Biochemist: The target is tRNA 2-thiouridine synthesizing protein D from Cellvibrionaceae: MLFSLVINSGPHSLHGGTSYNALQYAQALVRNQHKIHRLFFYGDGVYNLNAQAITPQGEFDLAAAWSTFINENNIDSVVCIAAAARRGVLDESESKRHNKAAPNLLGNSELSGLGQLIEAAATSDRVITFG

The starting binder is an antibody Fv: VH: DVQLQESGPSLVKPSQTLSLTCSVTGDSISFDLWSWIRKFPGNRLEYMGYVFDEELTYYNPSLKSRISITRDTSKNQYYLDLNSVTTEDTATYYCANPFQNYWGQGTLVTVSA VL: DIVLTQSPATLSVTPGNSVSLSCRASQSIDKKLHWYQQKSHESPRLLIKYTSTRLSGIPSRFRGRGRGTRFRLSINSVETEDFGMYFCQQFKTELLTFGGGTKLEIK

Backbone model:
């Protein structure tokens, strides 16, 4: 089956956090021979893809785990541009447009708008929301 | 079984606000393509707008200054407000999640003096 | 805005014959198009997703094809329950638009 996942929670929840649950679910989909059409990070979920977030030693680095998962499975990973901008998560283009010092979005993901969510809803067999 | 039902007035005077409620049963409205679509006399369909949640809403540009779509997840309802109506807003109004094939029965709203 | 032009506006057909309905987009929408049916006194219902994928329960006599700006819905051996309005709808952009519709009626 073809799935898209919407992640609306950030990486900072300890023990059983919603974003951690979303990653576990996504990994299970791939293990069970399902396909992931798109990951859509929105709201506080955009923080999962902040390349400059620092995970304290001894804690699980959920952002790194998302990045590894996206890369290893060649997944289309999209971040809501409005939610990202409000939260200071920027790609190269948005960083320059707003005269900010540097981009901080993981390079394996892209900022995009509502159109990518619409396409995911129209195309996927299921859309599952975490958060 | 998911069911959608429109409720609200069937007659609205020009310049007033048209307010409709969609009640959803059988599924949660927490995050999905909850839409308002209207059918004019002559069978033309117009996608008015939709709400996924409070941060992810979209309104047809032709209606942008007049339309609001909101939701109340505790009541499992979402709403249409269309301001400053004219006789050209006479139509059958549907609440829908069309990609999931969920449609209300439709409610005819006539705008007349 | 992406304009969808459906033709013909009306198709009269004897049951048992086959028909083809046209939907033309003002710009390329790839394959990002749905087909809906609306019978008299009913709400619309989704028939075909993403140009060619029938929803569960839709008879195999309904077939969609196309890409870019030209799309067709074929109905092989039309049955009496098939009469009504047919609409195409694009999802290339966040502004979702419908075609003007084709009325399929008994000849």
């Amino acid at each position: 089956m073809l799935f898209s996942l919407v992640i609306n929670s950030g990486p900072h929840s300890l023990h059983g956090g919603t974003s951690y649950n979303a990653l576990q679910y996504a990994q299970a989909l791939v293990r069970n021979q399902h396909k992931i059409h798109r990951l859509f990070f929105y709201g506080d979920g955009v923080y999962n893809l902040n390349a400059q977030a620092i995970t304290p030693q001894g804690e699980f680095d959920l952002a790194a785990a998302w990045s590894t998962f996206i890369n290893e499975n060649n997944i289309d990973s999209v971040v809501c541009i409005a939610a990202a901008a409000r939260r200071g998560v920027l790609d190269e283009s948005e960083s320059k447009r707003h005269n900010k010092a540097a981009p901080n979005l993981l390079g394996n993901s892209e900022l995009s708008g509502l159109g990518q969510l619409i396409e995911a809803a129209a195309t996927s067999d299921r859309v599952i929301t975490f958060g | 079984d998911v069911q959608l039902q429109e409720s609200g007035p069937s007659l609205v005077k020009p310049s007033q606000t048209l307010s409709l409620t969609c009640s959803v049963t059988g599924d949660s409205i927490s995050f999905d393509l909850w839409s308002w679509i209207r059918k004019f006399p002559g069978n033309r369909l117009e996608y008015m707008g939709y709400v996924f949640d409070e941060e992810l809403t979209y309104y047809n540009p032709s209606l942008k200054s007049r339309i609001s779509i909101t939701r109340d997840t505790s009541k499992n309802q979402y709403y249409l407000d269309l301001n400053s109506v004219t006789t050209e807003d006479t139509a059958t109004y549907y609440c829908a999640n069309p990609f999931q094939n969920y449609w209300g029965q439709g409610t005819l709203v006539t705008v007349s003096a | 805005d992406i304009v969808l032009t459906q033709s013909p506006a009306t198709l009269s057909v004897t049951p048992g014959n086959s028909v083809s309905l046209s939907c033309r987009a003002s710009q390329s929408i790839d394959k990002k198009l749905h087909w809906y049916q609306q019978k008299s006194h009913e709400s619309p219902r989704l028939l075909i997703k993403y140009t060619s994928t029938r929803l569960s329960g839709i008879p195999s006599r309904f077939r969609g094809r196309g890409r870019g700006t030209r799309f067709r819905l074929s109905i092989n051996s039309v049955e009496t329950e098939d009469f009504g309005m047919y609409f195409c709808q694009q999802f290339k952009t966040e502004l979702l638009t419908f075609g003007g519709g084709t009325k399929l009626e008994i000849k």

How does it sit?

Structural biologist: Every structure and outcome here is a model's prediction, with no assay behind it. Numbering is sequential along each chain; H: and L: mark the binder's heavy and light chains, and unprefixed residues are the target's.

The Fv lies along the helix from Leu114 to Thr123. Its CDR-H2 loop covers Leu114, Leu117, Ile118 and nearby Tyr42, CDR-H3 meets Ala121 and Ala122, and the light chain touches Leu114, Glu119 and Ala122. CDR-H1 reaches strand residues Val6 and Thr129.

Biochemist: H:Phe52 rests on Leu114, Leu117 and Ile118, and L:Phe91 on Glu119 and Ala122. Do H:Phe52Arg and L:Phe91Val together disrupt association?

Structural biologist: Yes, predicted association is badly disrupted. No reliable pose emerges, so contacts cannot explain it. Putting a charge on a hydrophobic patch and shrinking a packed side chain could both hurt.

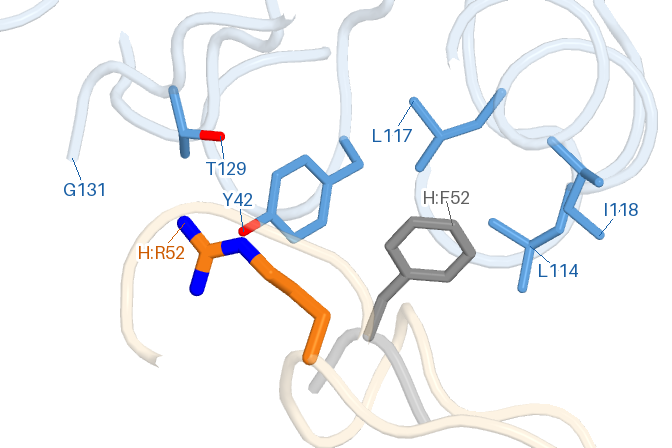
H:Phe52Arg near Leu114, Leu117 and Ile118, with the old side chain gray, the new one orange and target residues blue. These views use one predicted model apiece and draw its polar contacts as dashes; the description keeps to bonds found in a majority of the models.

Biochemist: H:Phe31 contacts Val6, Tyr42, Leu117 and Thr129, while H:Gln100 in CDR-H3 has no regular partner. Is H:Phe31Tyr with H:Gln100Lys harmful or helpful?

Structural biologist: Helpful, in the model, and this variant becomes the current lead. The tyrosine only grazes Thr129, the lysine brushes Ala121, Ser124 and Asp125, and H:Phe52 leaves Ile118. Attraction to Asp125 may contribute, but these contacts explain little, and neither change can be credited alone.

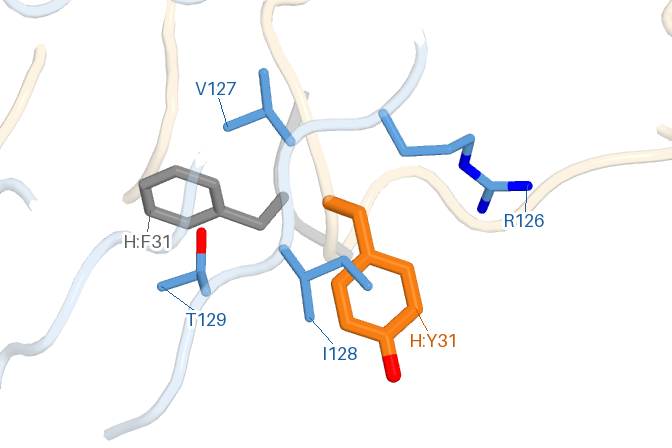
H:Phe31Tyr beside Arg126 to Thr129, with the old binder laid onto the new pose.

Biochemist: Framework residue L:Lys49 hydrogen-bonds to the Thr123 backbone. How does L:Lys49Tyr compare with the current lead?

Structural biologist: It is predicted to underperform by a wide margin. Its placement is uncertain, but a rigid ring may be a poor substitute for a flexible, positive donor at the helix's end.

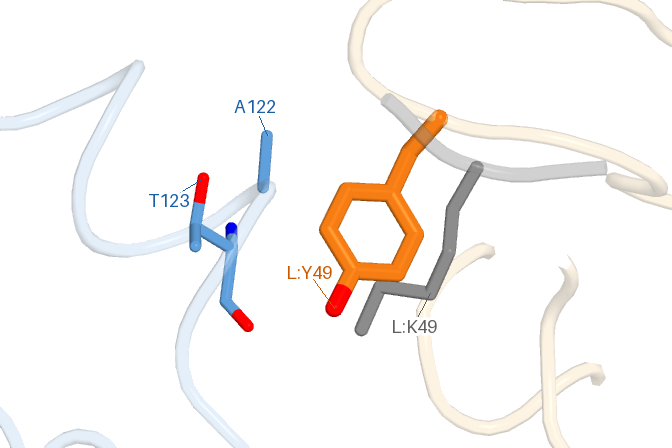
L:Lys49Tyr near Ala122 and Thr123, with the variant laid onto the earlier pose.

Biochemist: H:Tyr58 in CDR-H2 leans on Leu114. Does H:Tyr58Met strengthen the hold?

Structural biologist: No, computed binding gets much weaker. Methionine finds no lasting contact, although H:Tyr31 settles against Thr129. The broad ring probably covers Leu114 better than a flexible chain can.

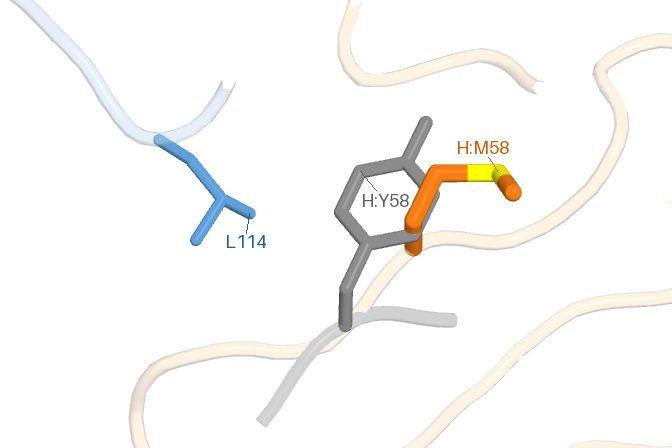
H:Tyr58Met beside Leu114.

Biochemist: H:Asp32 in CDR-H1 skims Ala121, and H:Phe99 in CDR-H3 covers Ile118, Ala121 and Ala122. Is H:Asp32Ser with H:Phe99Tyr an improvement?

Structural biologist: No, a large predicted regression. Serine loses touch, while tyrosine keeps the same partners. H:Tyr31 gains packing on Thr129, and L:Lys49 engages Ala122. A hydroxyl on this nonpolar patch may be costly, or the lost carboxylate may matter.

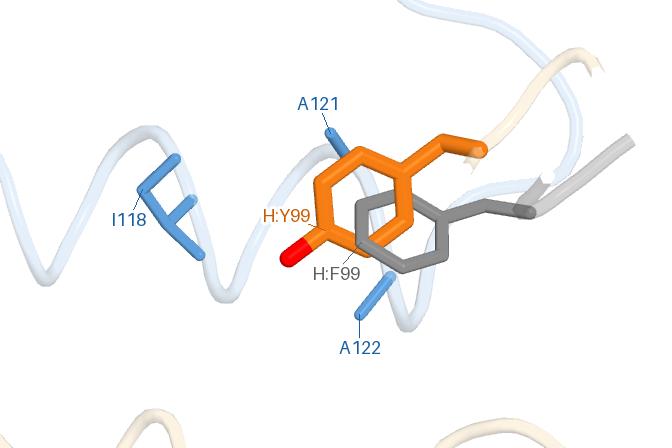
H:Phe99Tyr with Ile118, Ala121 and Ala122.

Biochemist: H:Phe52 now rests on Leu117. Is H:Phe52Leu likely to reinforce the interaction?

Structural biologist: Yes, the model has it reinforced, making this the current lead. Leucine fits against Val6 and Leu117. H:Tyr31 meets Arg126, and H:Asp32 gains a salt bridge to Arg126 and a hydrogen bond to the Val127 backbone. Some packing on Ile118, Tyr42 and Ala122 goes, but the smaller hydrophobe may let CDR-H1 settle against the strand.

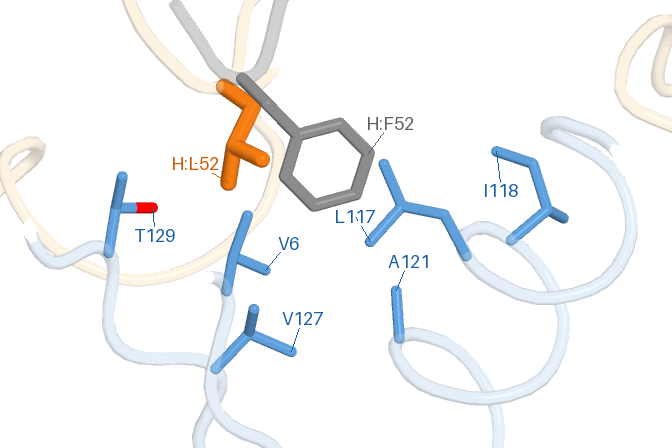
H:Phe52Leu among Val6, Leu117 and Val127.

Biochemist: L:Tyr50 in CDR-L2 hydrogen-bonds to Glu119. Does L:Tyr50Leu disrupt association?

Structural biologist: Yes, modelled association suffers. Leucine lies against Thr123 instead, and H:Asp53 leaves Thr129. Although L:His34 gains a hydrogen bond to the Ala122 backbone and L:Lys49 a salt bridge to Asp125, these apparently cannot replace the hydroxyl's bond to Glu119.

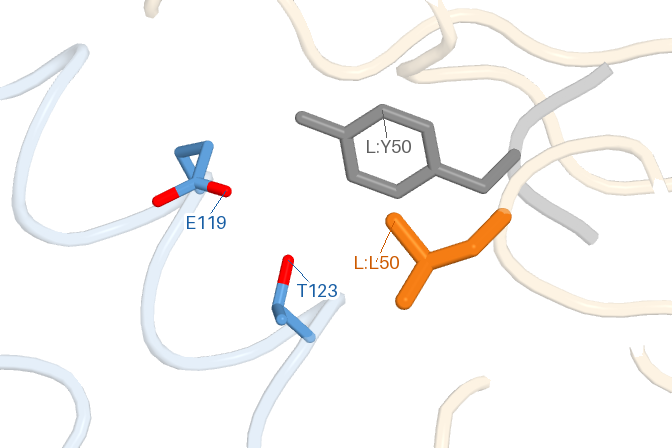
L:Tyr50Leu with Glu119 and Thr123.

Biochemist: H:Asp32 pairs with Arg126 and bonds to the Val127 backbone. Does H:Asp32Tyr help or harm the complex?

Structural biologist: It is predicted to harm it. Tyrosine lies against Arg126 without the salt bridge, and H:Lys100 loses its bond to the Asp125 backbone. H:Tyr31 and H:Leu52 pick up contacts with Val127, but a complementary charge seems to suit Arg126 better.

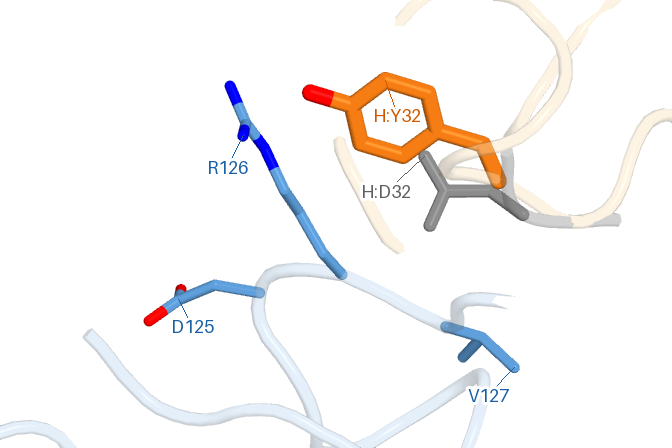
H:Asp32Tyr beside Asp125, Arg126 and Val127.

Biochemist: H:Tyr50 in CDR-H2 sits against Ile118. How does H:Tyr50Trp compare?

Structural biologist: It is expected to outperform the current lead, and takes its place. Tryptophan keeps Ile118, while L:Tyr50 adds packing on Glu119. The larger ring may cover the helix's hydrophobic face more fully.

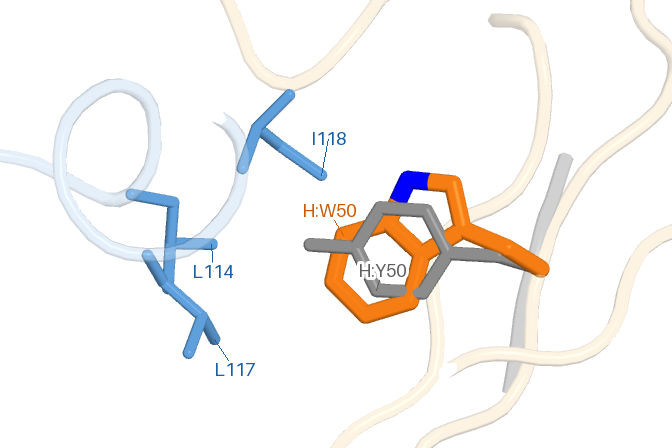
H:Tyr50Trp near Leu114, Leu117 and Ile118.

Biochemist: H:Tyr31 lies on Arg126 and Ile128, and H:Trp50 on Ile118. Does H:Tyr31Ser with H:Trp50Tyr tighten the hold?

Structural biologist: No, predicted binding weakens. Serine bonds to the Thr129 backbone and tyrosine keeps Ile118, but H:Asp27 and H:Asp32 lose their salt bridges to Arg126, despite added packing elsewhere. Undoing the tryptophan probably costs something, and the ring at H:31 may help position its loop.

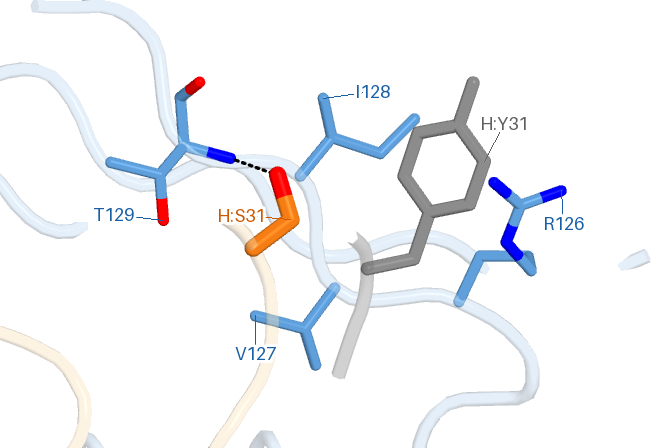
H:Tyr31Ser alongside Arg126 to Thr129.

Biochemist: Again H:Tyr31 starts on Arg126 and Ile128, while H:Leu56 in CDR-H2 touches Tyr42 and Leu117. Does H:Tyr31Phe with H:Leu56Glu improve binding?

Structural biologist: No, the model shows a steep regression. Phenylalanine keeps only Ile128, and glutamate only Tyr42. A charge near Leu117 is a plausible cause, though the missing hydroxyl could contribute.

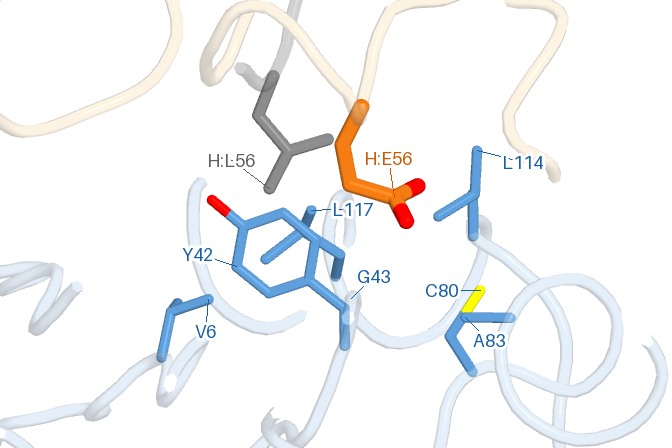
H:Leu56Glu near Val6, Tyr42, Leu114 and Leu117.

Biochemist: With H:Leu56 on Tyr42 and Leu117, would H:Leu56Ile reinforce the interaction?

Structural biologist: No, it is expected to stay much as it is, so leucine remains. Isoleucine touches Asn8 and Tyr42, and H:Asp53 leaves Thr129. Losing Leu117 is tolerated here, suggesting that nonpolar character matters more than that particular contact.

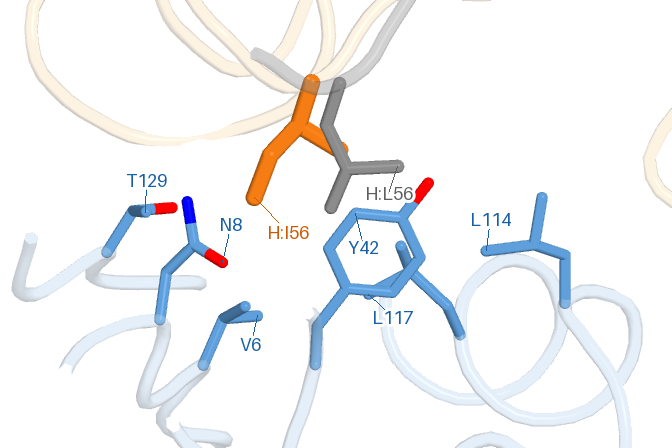
H:Leu56Ile with Asn8, Tyr42 and Leu117.

Biochemist: H:Leu52 nestles among Val6, Leu117 and Val127, and L:Phe91 in CDR-L3 meets Glu119 and Ala122. Do H:Leu52Arg and L:Phe91Leu disrupt association?

Structural biologist: Yes, severely, by prediction. Arginine leaves the hydrophobic patch to hydrogen-bond with Thr129, and leucine merely brushes Ile118 and Ala122. The light chain gains bonds to Ala122 and Thr123, but L:Tyr50 loses its bond to Glu119 and L:Lys32 its packing there. Both variants with H:Arg52 also remove the L:Phe91 ring, so the causes remain entangled.

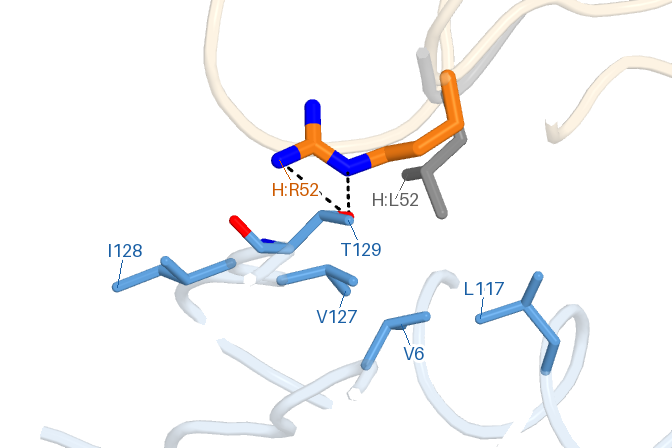
H:Leu52Arg among Val6, Leu117, Val127 and Thr129.

Biochemist: L:Thr93 in CDR-L3 grazes Gly115 and Ile118. Is L:Thr93His helpful or harmful?

Structural biologist: Neither; the computed effect is roughly neutral, and threonine stays. Histidine makes the same faint contacts, so this position seems peripheral.

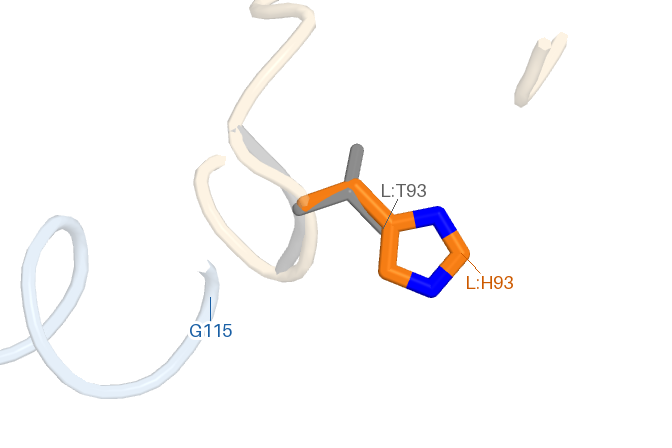
L:Thr93His beside Gly115.

Biochemist: H:Glu55 in CDR-H2 just reaches Asn8 and Tyr42. How does H:Glu55Val fare?

Structural biologist: It is predicted to roughly match the current lead and is not kept. Valine sits more closely against Tyr42, apparently to little effect.

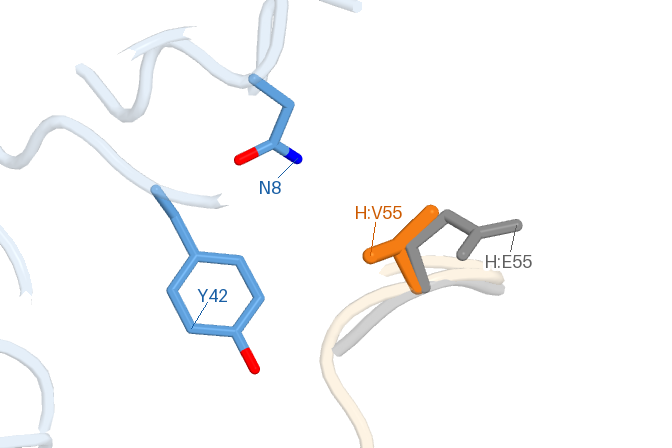
H:Glu55Val with Asn8 and Tyr42.

Biochemist: Which design is best overall?

Structural biologist: The one carrying H:Phe31Tyr, H:Gln100Lys, H:Phe52Leu and H:Tyr50Trp. It is predicted to bind far better than the start, with a confidently modelled interface: VH: DVQLQESGPSLVKPSQTLSLTCSVTGDSISYDLWSWIRKFPGNRLEYMGWVLDEELTYYNPSLKSRISITRDTSKNQYYLDLNSVTTEDTATYYCANPFKNYWGQGTLVTVSA VL: DIVLTQSPATLSVTPGNSVSLSCRASQSIDKKLHWYQQKSHESPRLLIKYTSTRLSGIPSRFRGRGRGTRFRLSINSVETEDFGMYFCQQFKTELLTFGGGTKLEIK

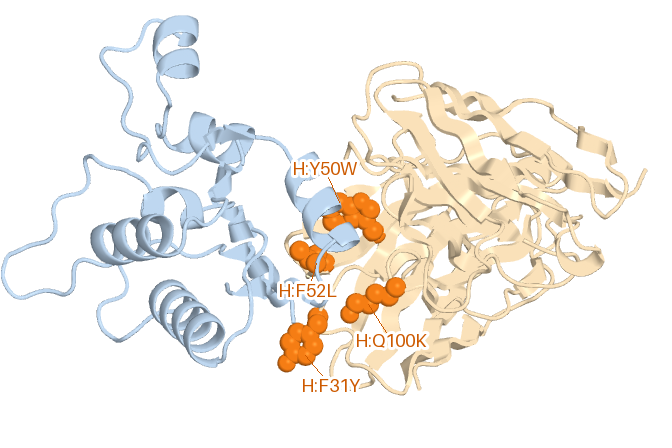
The whole final complex, with the target pale blue, the binder pale orange and side chains that differ from the start as orange spheres.

Biochemist: What does this target want from a binder?

Structural biologist: The predictions favor hydrophobic cover for the helix and its neighbours: tryptophan at H:50 on Ile118, leucine at H:52 among Val6, Leu117 and Val127, and leucine or isoleucine at H:56 by Tyr42. They also favor keeping the ring of H:Tyr58 and, on evidence from paired changes only, H:Phe99 and L:Phe91.

Around that core, they favor matched polar groups: H:Asp32 for Arg126, the L:Tyr50 hydroxyl for Glu119, and L:Lys49 near the helix's end. H:Tyr31 on Arg126 and Ile128 and H:Lys100 on the Asp125 backbone are supported as a pair, although that lysine sits near the like charge of Arg126. H:55 and L:93 look more permissive. The changes to avoid appear to be adding charge at H:52 or H:56, and trading those polar partnerships for packing alone.